# Side-chain requirements of a minibinder against a bacterial DUF3775 protein

This site on a bacterial DUF3775 domain-containing protein poses a problem of mixed chemistry. Aromatic rings lie among serines and carboxylates, so a binder must cover nonpolar surface while finding partners for the polar groups it shields from water. All structures and binding effects described here are computed, not measured.

Target sequence: MNTRDSLQQFGLVPKDEDLPRIRDLLAHEADRERKGDGREDDLALLCCVQLFSKAMDEDVLRIWDAKSSGFDLFSSLDVQFLCGNGLQNTKDFLMKQSSEVATKALAYLKECEAAGDFEEFSAAAHLEHYRAYFGVPE

Starting 90-residue minibinder: GRAARRAALKAMFTDQLEKKAKILQNTAEVKGNPSSRAVFLYKRGKKFFRHGSKFFEKELKKADITEEDKRELQARLDELKKQHDELIAQ

Structure prediction before any mutation:
Amino acid sequence: MNTRDSLQQFGLVPKDEDLPRIRDLLAHEADRERKGDGREDDLALLCCVQLFSKAMDEDVLRIWDAKSSGFDLFSSLDVQFLCGNGLQNTKDFLMKQSSEVATKALAYLKECEAAGDFEEFSAAAHLEHYRAYFGVPE
Amino acid sequence: GRAARRAALKAMFTDQLEKKAKILQNTAEVKGNPSSRAVFLYKRGKKFFRHGSKFFEKELKKADITEEDKRELQARLDELKKQHDELIAQ
């Protein structure tokens, strides 16, 4: 499945029943990134936008895994995608996790906050920018 | 062998430097354009460069390549960081 197929089938704001498939697509693109294999253009990005729009806490670490999988995705996947349910909620979720992965994600999130990445941040406005990017009507 | 793997790692970092230079170019192309899309892309390009540079430095410290090659690659990244800072300050 390529980016156009995913956008056509699931939309930018998918149904809950489609989330398992989107999670699998994101994990597959992260694996390609780790292996240095070719990835589908913007598919990882689209998956992150779709998961961000649904704002499930369990997807925070899935998005982090994809973002941290290699050079291209670390640069291109917004740290704000971790925060579909809000910055403080994401911090709270990560603090409750006892894994090294969550600790690193939380530390990076705090660094980005200190750098101003969340000034005037809203999940709705962030999603609207990606509607324009993918050419989807509001 | 190790020599071949080290050469491949150095080539990978070199390719990443070229990608970061392209990010700078793309960011410069949208700077100052008042359209909502261009403003978004400019802000995204700035974050893109900063995040990518941090990851590069983290991976470079861990890489099984010579200290001389690490210094060379870091110096090339530092030059790009200087260009990025000049772009943002304009």
């Amino acid at each position: 499945m390529n980016t156009r197929d995913s956008l056509q089938q699931f939309g930018l704001v998918p149904k809950d029943e489609d989330l398992p498939r989107i999670r699998d697509l994101l994990a597959h693109e992260a694996d390609r990134e780790r292996k240095g294999d070719g990835r589908e253009d913007d598919l990882a990005l689209l998956c992150c936008v779709q998961l961000f729009s649904k704002a499930m806490d369990e997807d925070v670490l899935r998005i982090w895994d994809a973002k941290s999988s290699g050079f291209d995705l670390f640069s291109s996947l917004d740290v704000q995608f971790l925060c579909g349910n809000g910055l403080q909620n994401t911090k709270d979720f990560l603090m409750k996790q006892s894994s090294e992965v969550a600790t690193k994600a939380l530390a990076y999130l705090k660094e980005c906050e200190a750098a101003g990445d969340f000034e005037e941040f809203s999940a709705a406005a962030h999603l609207e920018h990606y509607r324009a990017y993918f050419g989807v009507p509001e | 062998g190790r020599a071949a793997r080290r050469a491949a790692l150095k080539a990978m970092f070199t390719d990443q430097l070229e990608k970061k230079a392209k990010i700078l170019q793309n960011t410069a192309e949208v700077k100052g354009n008042p359209s909502s899309r261009a403003v978004f892309l400019y802000k995204r390009g700035k974050k893109f460069f900063r995040h990518g540079s941090k990851f590069f430095e983290k991976e470079l410290k861990k890489a099984d390549i010579t200290e001389e090659d690490k210094r060379e690659l870091q110096a090339r990244l530092d030059e790009l960081k200087k260009q990025h800072d000049e772009l943002i300050a304009q």

The binder's first helix meets target Phe71 and Asp72, while its second runs from target His129 and Tyr130 past Ser75 to Phe71. Each variant is made from, and compared with, the best design so far, called the reference.

## The aromatic ends of the site

Phe40Arg is predicted to be severely damaging. This helix 2 phenylalanine rests against target His129 and Tyr130, and with arginine the binder has no reliable placement. A flexible, charged chain is probably a poor substitute for a nonpolar ring here.

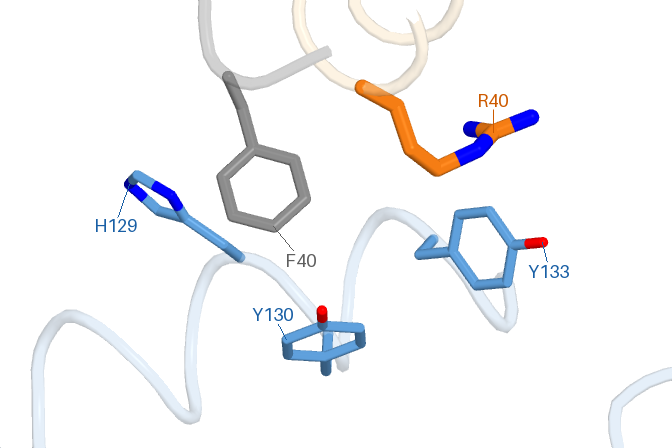
Phe40Arg, overlaid on the reference pose, with the old side chain gray, the new one orange and target His129, Tyr130 and Tyr133 blue. These views use one predicted model apiece and draw its polar contacts as dashes; the text goes by what most predictions agree on, which may be fewer bonds.

Lys19His with Arg37Val is predicted to be damaging. Binder Lys19 forms a salt bridge from helix 1 to target Asp72, while binder Arg37 grazes target Ala132 and Tyr133. Histidine, shorter and mostly neutral, may lose that bridge, but the variant's pose is uncertain and neither mutation is isolated.

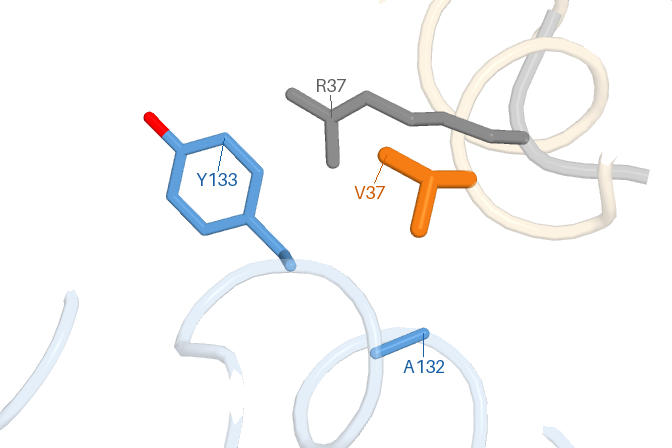
Arg37Val beside target Ala132 and Tyr133.

Combining Gln16Leu and Arg37Lys is predicted to be highly damaging. Binder Gln16 lies against target Phe71, and leucine removes its polar amide, whereas lysine preserves the charge at position 37. No dependable complex emerges to show which change matters.

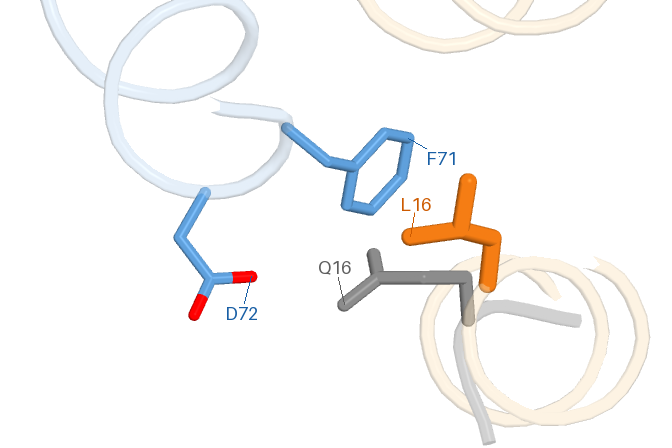
Gln16Leu with target Phe71 and Asp72.

Phe13Asn with Phe55Asp is also predicted to be severely damaging. Both binder rings contact target Phe71, and Phe55 additionally covers target Gly70 and Phe74. The variant cannot be placed reliably, plausibly because an amide and a carboxylate are costly to bury against this nonpolar patch.

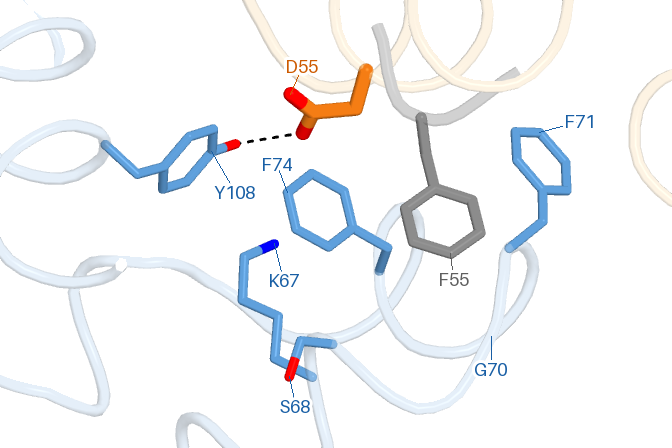
Phe55Asp among target residues including Gly70, Phe71 and Phe74.

## The polar middle of helix 2

Lys47Gln with Lys54Gln is predicted to be strongly advantageous, and this variant becomes the reference. Binder position 47 keeps its contact with target Asp117 and gains a hydrogen bond to target Gln80. Position 54 exchanges a salt bridge to target Glu111 for a hydrogen bond to target Tyr108. Neutral amides may be easier to bury here than lysine charges, although the credit belongs to the pair.

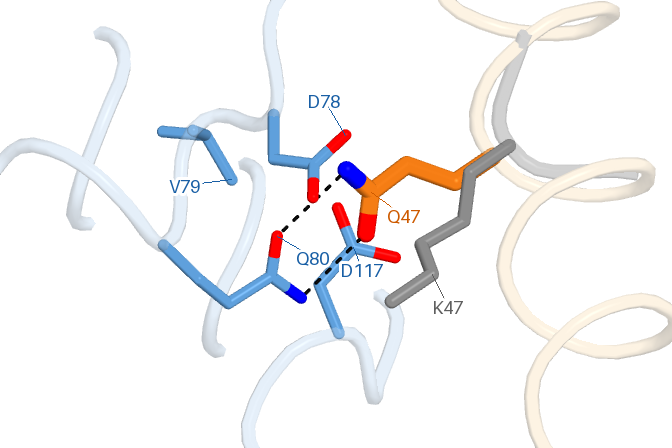
Lys47Gln with target Asp78, Val79, Gln80 and Asp117.

## The surfaces around target His129 and Phe71

Ser36His with Phe40Tyr is predicted to be highly damaging. Binder position 36 loses its faint contact with target His129. The ring at 40, previously against target His126, His129 and Tyr130, retains only His129, although binder Phe48 now reaches target Asp78. The added hydroxyl may fit poorly, but the new histidine could also contribute.

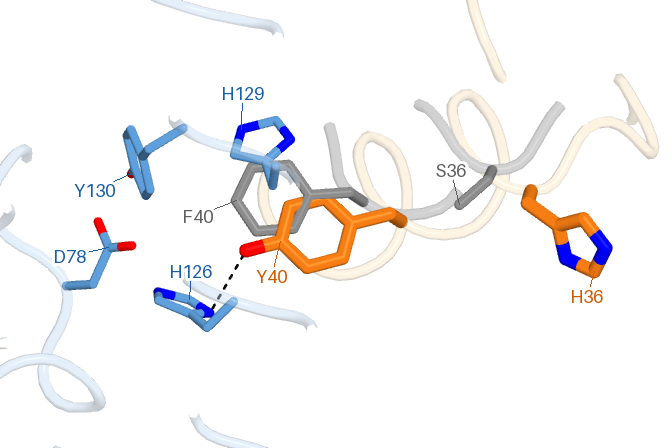
Phe40Tyr and Ser36His near target Asp78, His126, His129 and Tyr130.

Gln16Arg with Phe40Trp is likewise predicted to be very damaging. In the reference, binder Gln16 touches target Phe71 and hydrogen-bonds to Asp72, while binder Phe40 sits among the rings around target His129. Both replacements are larger and may crowd these sites, but the pose is too uncertain to tell.

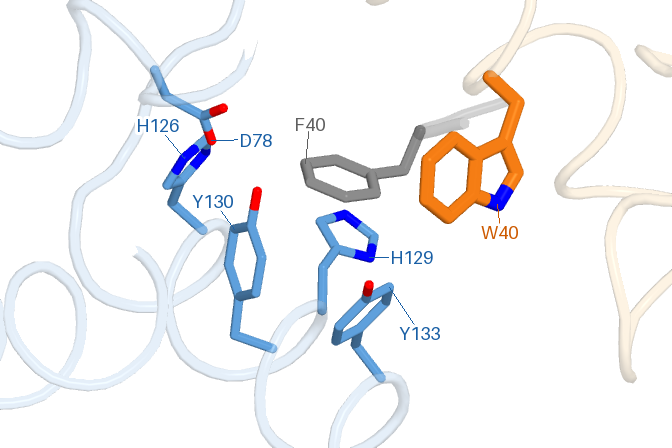
Phe40Trp, overlaid on the reference pose, with target His126, His129, Tyr130 and Tyr133.

On its own, Glu59Ile is predicted to be damaging. The binder glutamate lies against target Phe71, whereas isoleucine makes no lasting contact. The shorter, branched chain is more hydrophobic but may lack the reach.

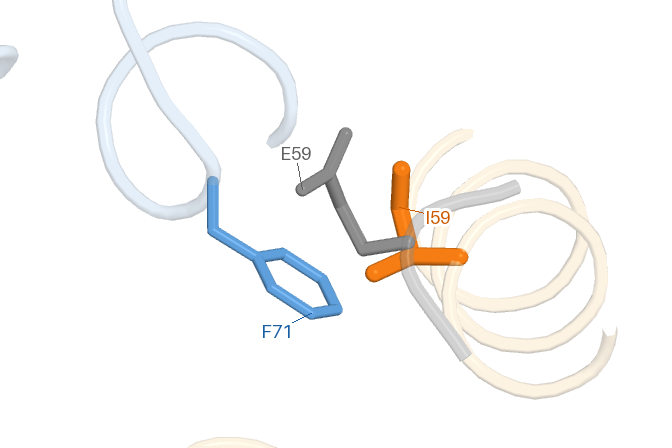
Glu59Ile and target Phe71.

Phe55Tyr is predicted to be severely damaging. The ring still meets target Gly70, Phe71 and Phe74, but its surroundings change. Binder Phe56 leaves target Phe71 and binder Gln16 loses its hydrogen bond to target Asp72, while binder Lys19 settles against both target residues. Accommodating the hydroxyl apparently disturbs the neighbouring packing.

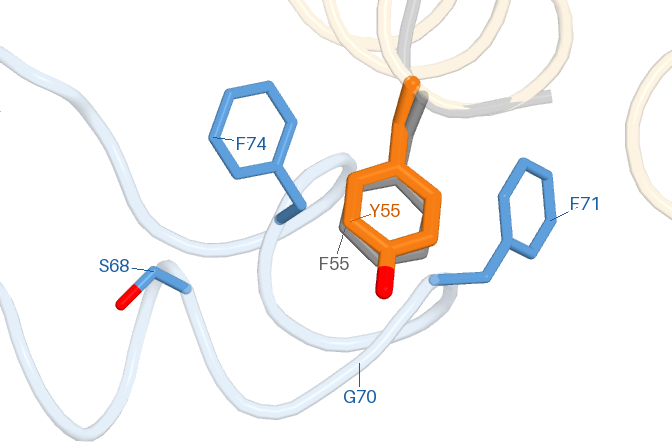
Phe55Tyr with target Ser68, Gly70, Phe71 and Phe74.

Lys43Tyr, on helix 2, is predicted to be highly damaging. Lysine donates a hydrogen bond to the backbone of target Glu119, whereas tyrosine only brushes target Gln80 and His126. Binder Phe40, Gln47 and His51 lose contacts with target His126, Asp117 and Lys67, respectively. New contacts with target Tyr133 suggest that the helix shifts when its lysine tether is removed.

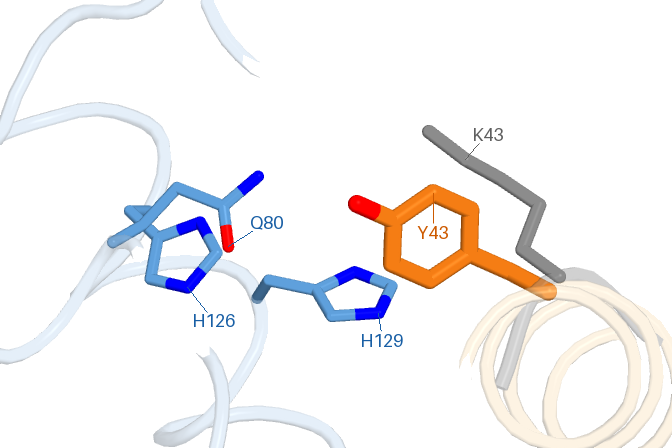
Lys43Tyr, with the reference binder overlaid on the variant's pose, near target Gln80, His126 and His129.

Arg37Met is predicted to be advantageous and is carried forward. Arginine has no persistent partner in the reference, but methionine lies across target His129, Ala132 and Tyr133. Binder Ser36 also gains a hydrogen bond to target His129, and binder Lys19 rests against target Asp72. A long, uncharged chain seems to suit this surface, and neither the earlier valine nor lysine offers both properties.

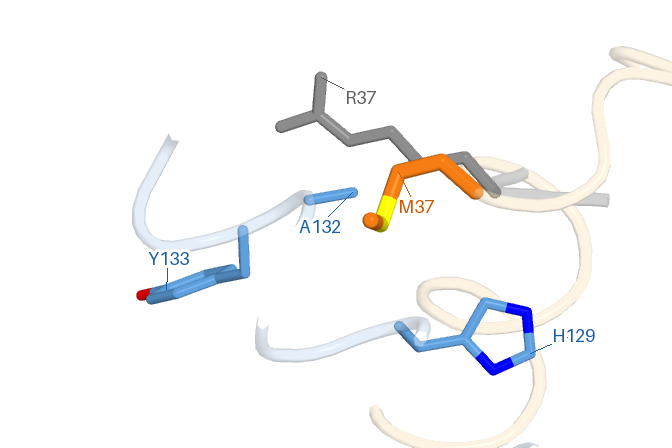
Arg37Met with target His129, Ala132 and Tyr133.

Together, Gln16Val and Ser36Asn are predicted to be damaging. Valine still touches target Phe71 but cannot keep the hydrogen bond to Asp72, and asparagine loses the one to target His129, from which binder Met37 also withdraws. These losses appear to outweigh new bonds from binder Arg44 to target Ser76 and Asp78.

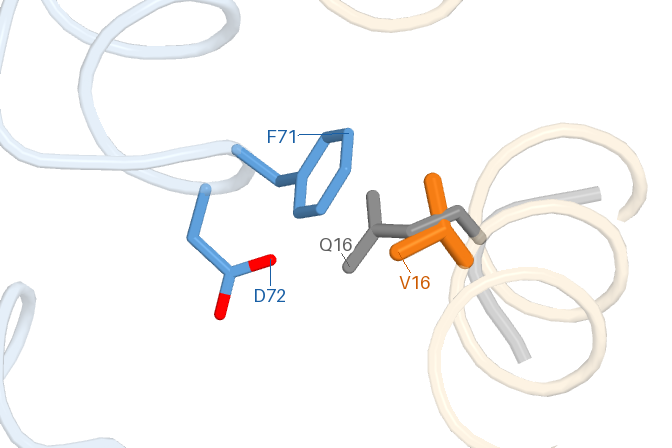
Gln16Val beside target Phe71 and Asp72.

## The target's serine pair and its flanks

Phe40Ile with Phe48Trp is predicted to be severely damaging. Tryptophan stays against target Ser75 and Ser76, though the binder's backbone hydrogen bond to Ser75 disappears. Isoleucine keeps target His129 but loses His126 and Tyr130, and binder Ser36 and Met37 both release His129. Poorer coverage of these rings is a plausible cause, but tryptophan's bulk cannot be excluded.

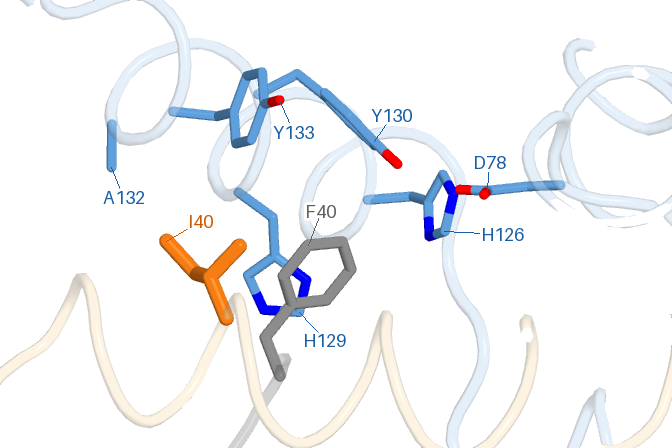
Phe40Ile among target residues including His126, His129 and Tyr130.

Lys20Ile with Phe48Met is predicted to be advantageous, and both mutations enter the reference. Binder position 20, previously without a stable partner, now meets target Phe71. Methionine keeps contact with target Ser75 and Ser76, without the backbone hydrogen bond, and binder Arg44 gains bonds to the target's Ser76 backbone and Asp78 carboxylate. Helix 1 seems to resettle, since its Lys19 joins target Phe71, its Met12 and Phe13 leave that ring, and its Gln16 releases target Asp72. Neither mutation can be credited alone.

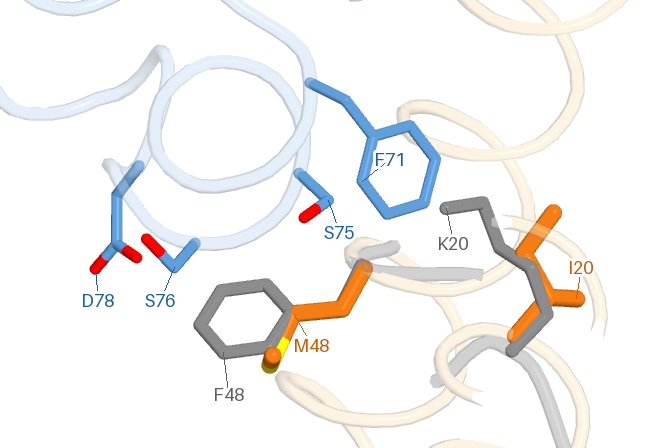
Phe48Met and Lys20Ile with target Phe71, Ser75, Ser76 and Asp78.

Gln16Met with Gly52Ala is predicted to be tolerated, leaving the reference unchanged. Methionine touches target Phe71 as glutamine does, and alanine rests on that ring where glycine only skims it and target Ser75. The added nonpolar surface brings no evident net gain.

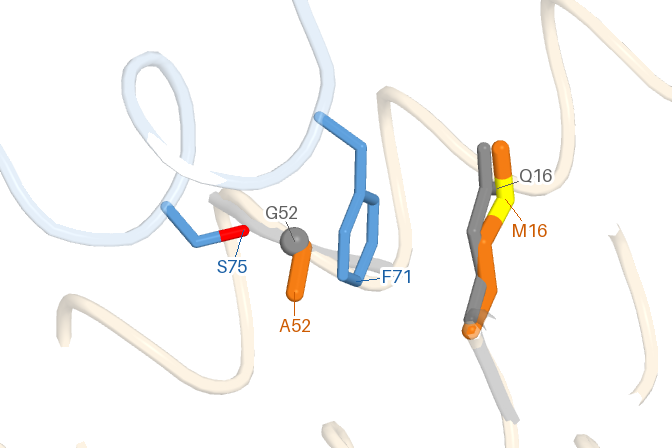
Gly52Ala and Gln16Met near target Phe71 and Ser75.

## The periphery and the centre of the interface

Arg6Gln is predicted to be neutral and is not retained. Neither side chain at this helix 1 position holds a contact with the target, which probably makes the charge dispensable.

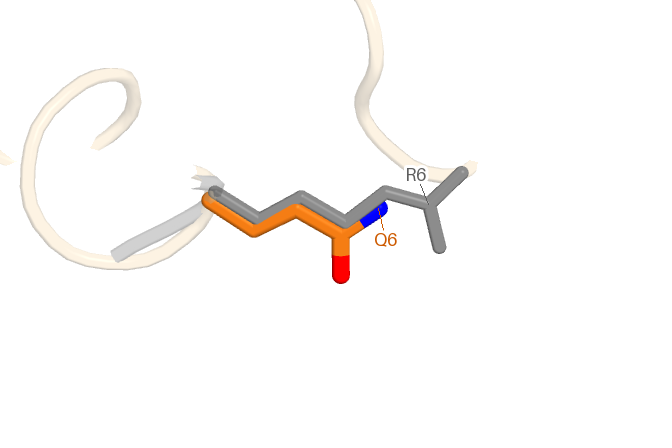
Arg6Gln, with no target residue near enough to draw.

In binder helix 3, Arg71Ala with Ile88Pro is predicted to be tolerated, and the reference stands. Neither position engages the target before or after. Proline usually disrupts helices, but may cost little so near the chain's end.

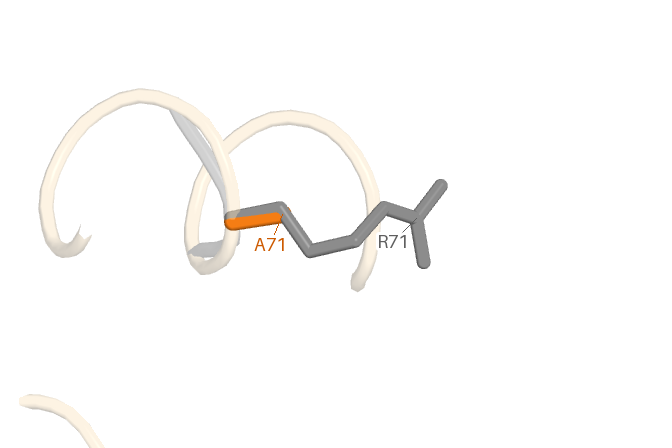
Binder Arg71Ala, with no target residue in drawing range.

Met48Ile is predicted to be tolerated without displacing the reference. Isoleucine covers target Ser75 and Ser76 as methionine does, suggesting that this position accepts aliphatic chains of different shapes.

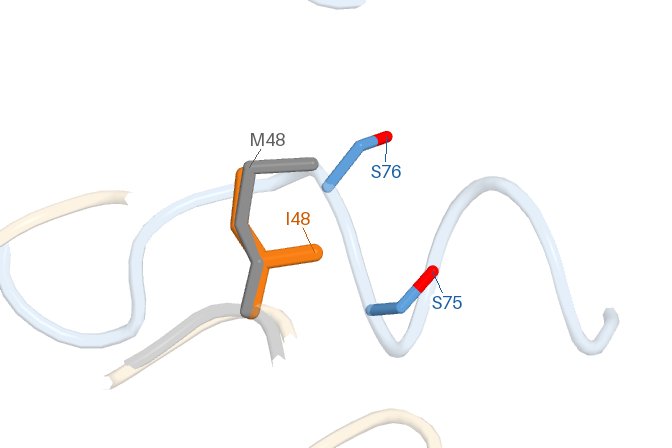
Met48Ile against target Ser75 and Ser76.

## What the target asks of a binder

The best design carries Lys20Ile, Arg37Met, Lys47Gln, Phe48Met and Lys54Gln. Together these are predicted to be strongly advantageous over the start, and the interface is modelled with confidence.

Final sequence: GRAARRAALKAMFTDQLEKIAKILQNTAEVKGNPSSMAVFLYKRGKQMFRHGSQFFEKELKKADITEEDKRELQARLDELKKQHDELIAQ

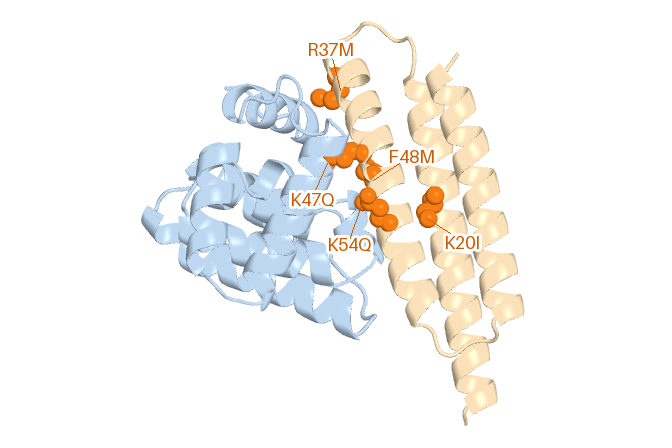
The final complex, with the target pale blue, the binder pale orange and side chains that differ from the start as orange spheres.

The predictions favor nonpolar cover at both ends of the site. At one end, binder Phe40 meets target His126, His129 and Tyr130, supported by methionine at 37. At the other, binder Phe55 covers target Gly70, Phe71 and Phe74, while binder Gln16, Lys19 and Ile20 gather around target Phe71. Between them, methionine or isoleucine at binder position 48 suits the target's serines.

The favored polar contacts are specific. Binder Lys19, Arg44 and Arg50 pair with target Asp72, Asp78 and Asp117, respectively, and binder Gln47 and Gln54 hydrogen-bond to target Gln80 and Tyr108. Binder His51 bonds to target Lys67, Tyr108 and Asp117, although it, like Arg44 and Arg50, is never varied.

Single mutations argue against arginine at binder position 40, tyrosine at 43 or 55, and isoleucine at 59. Paired mutations caution, less directly, against other replacements of Phe40 and against a charge at 55. At both positions, the predictions favor keeping phenylalanine.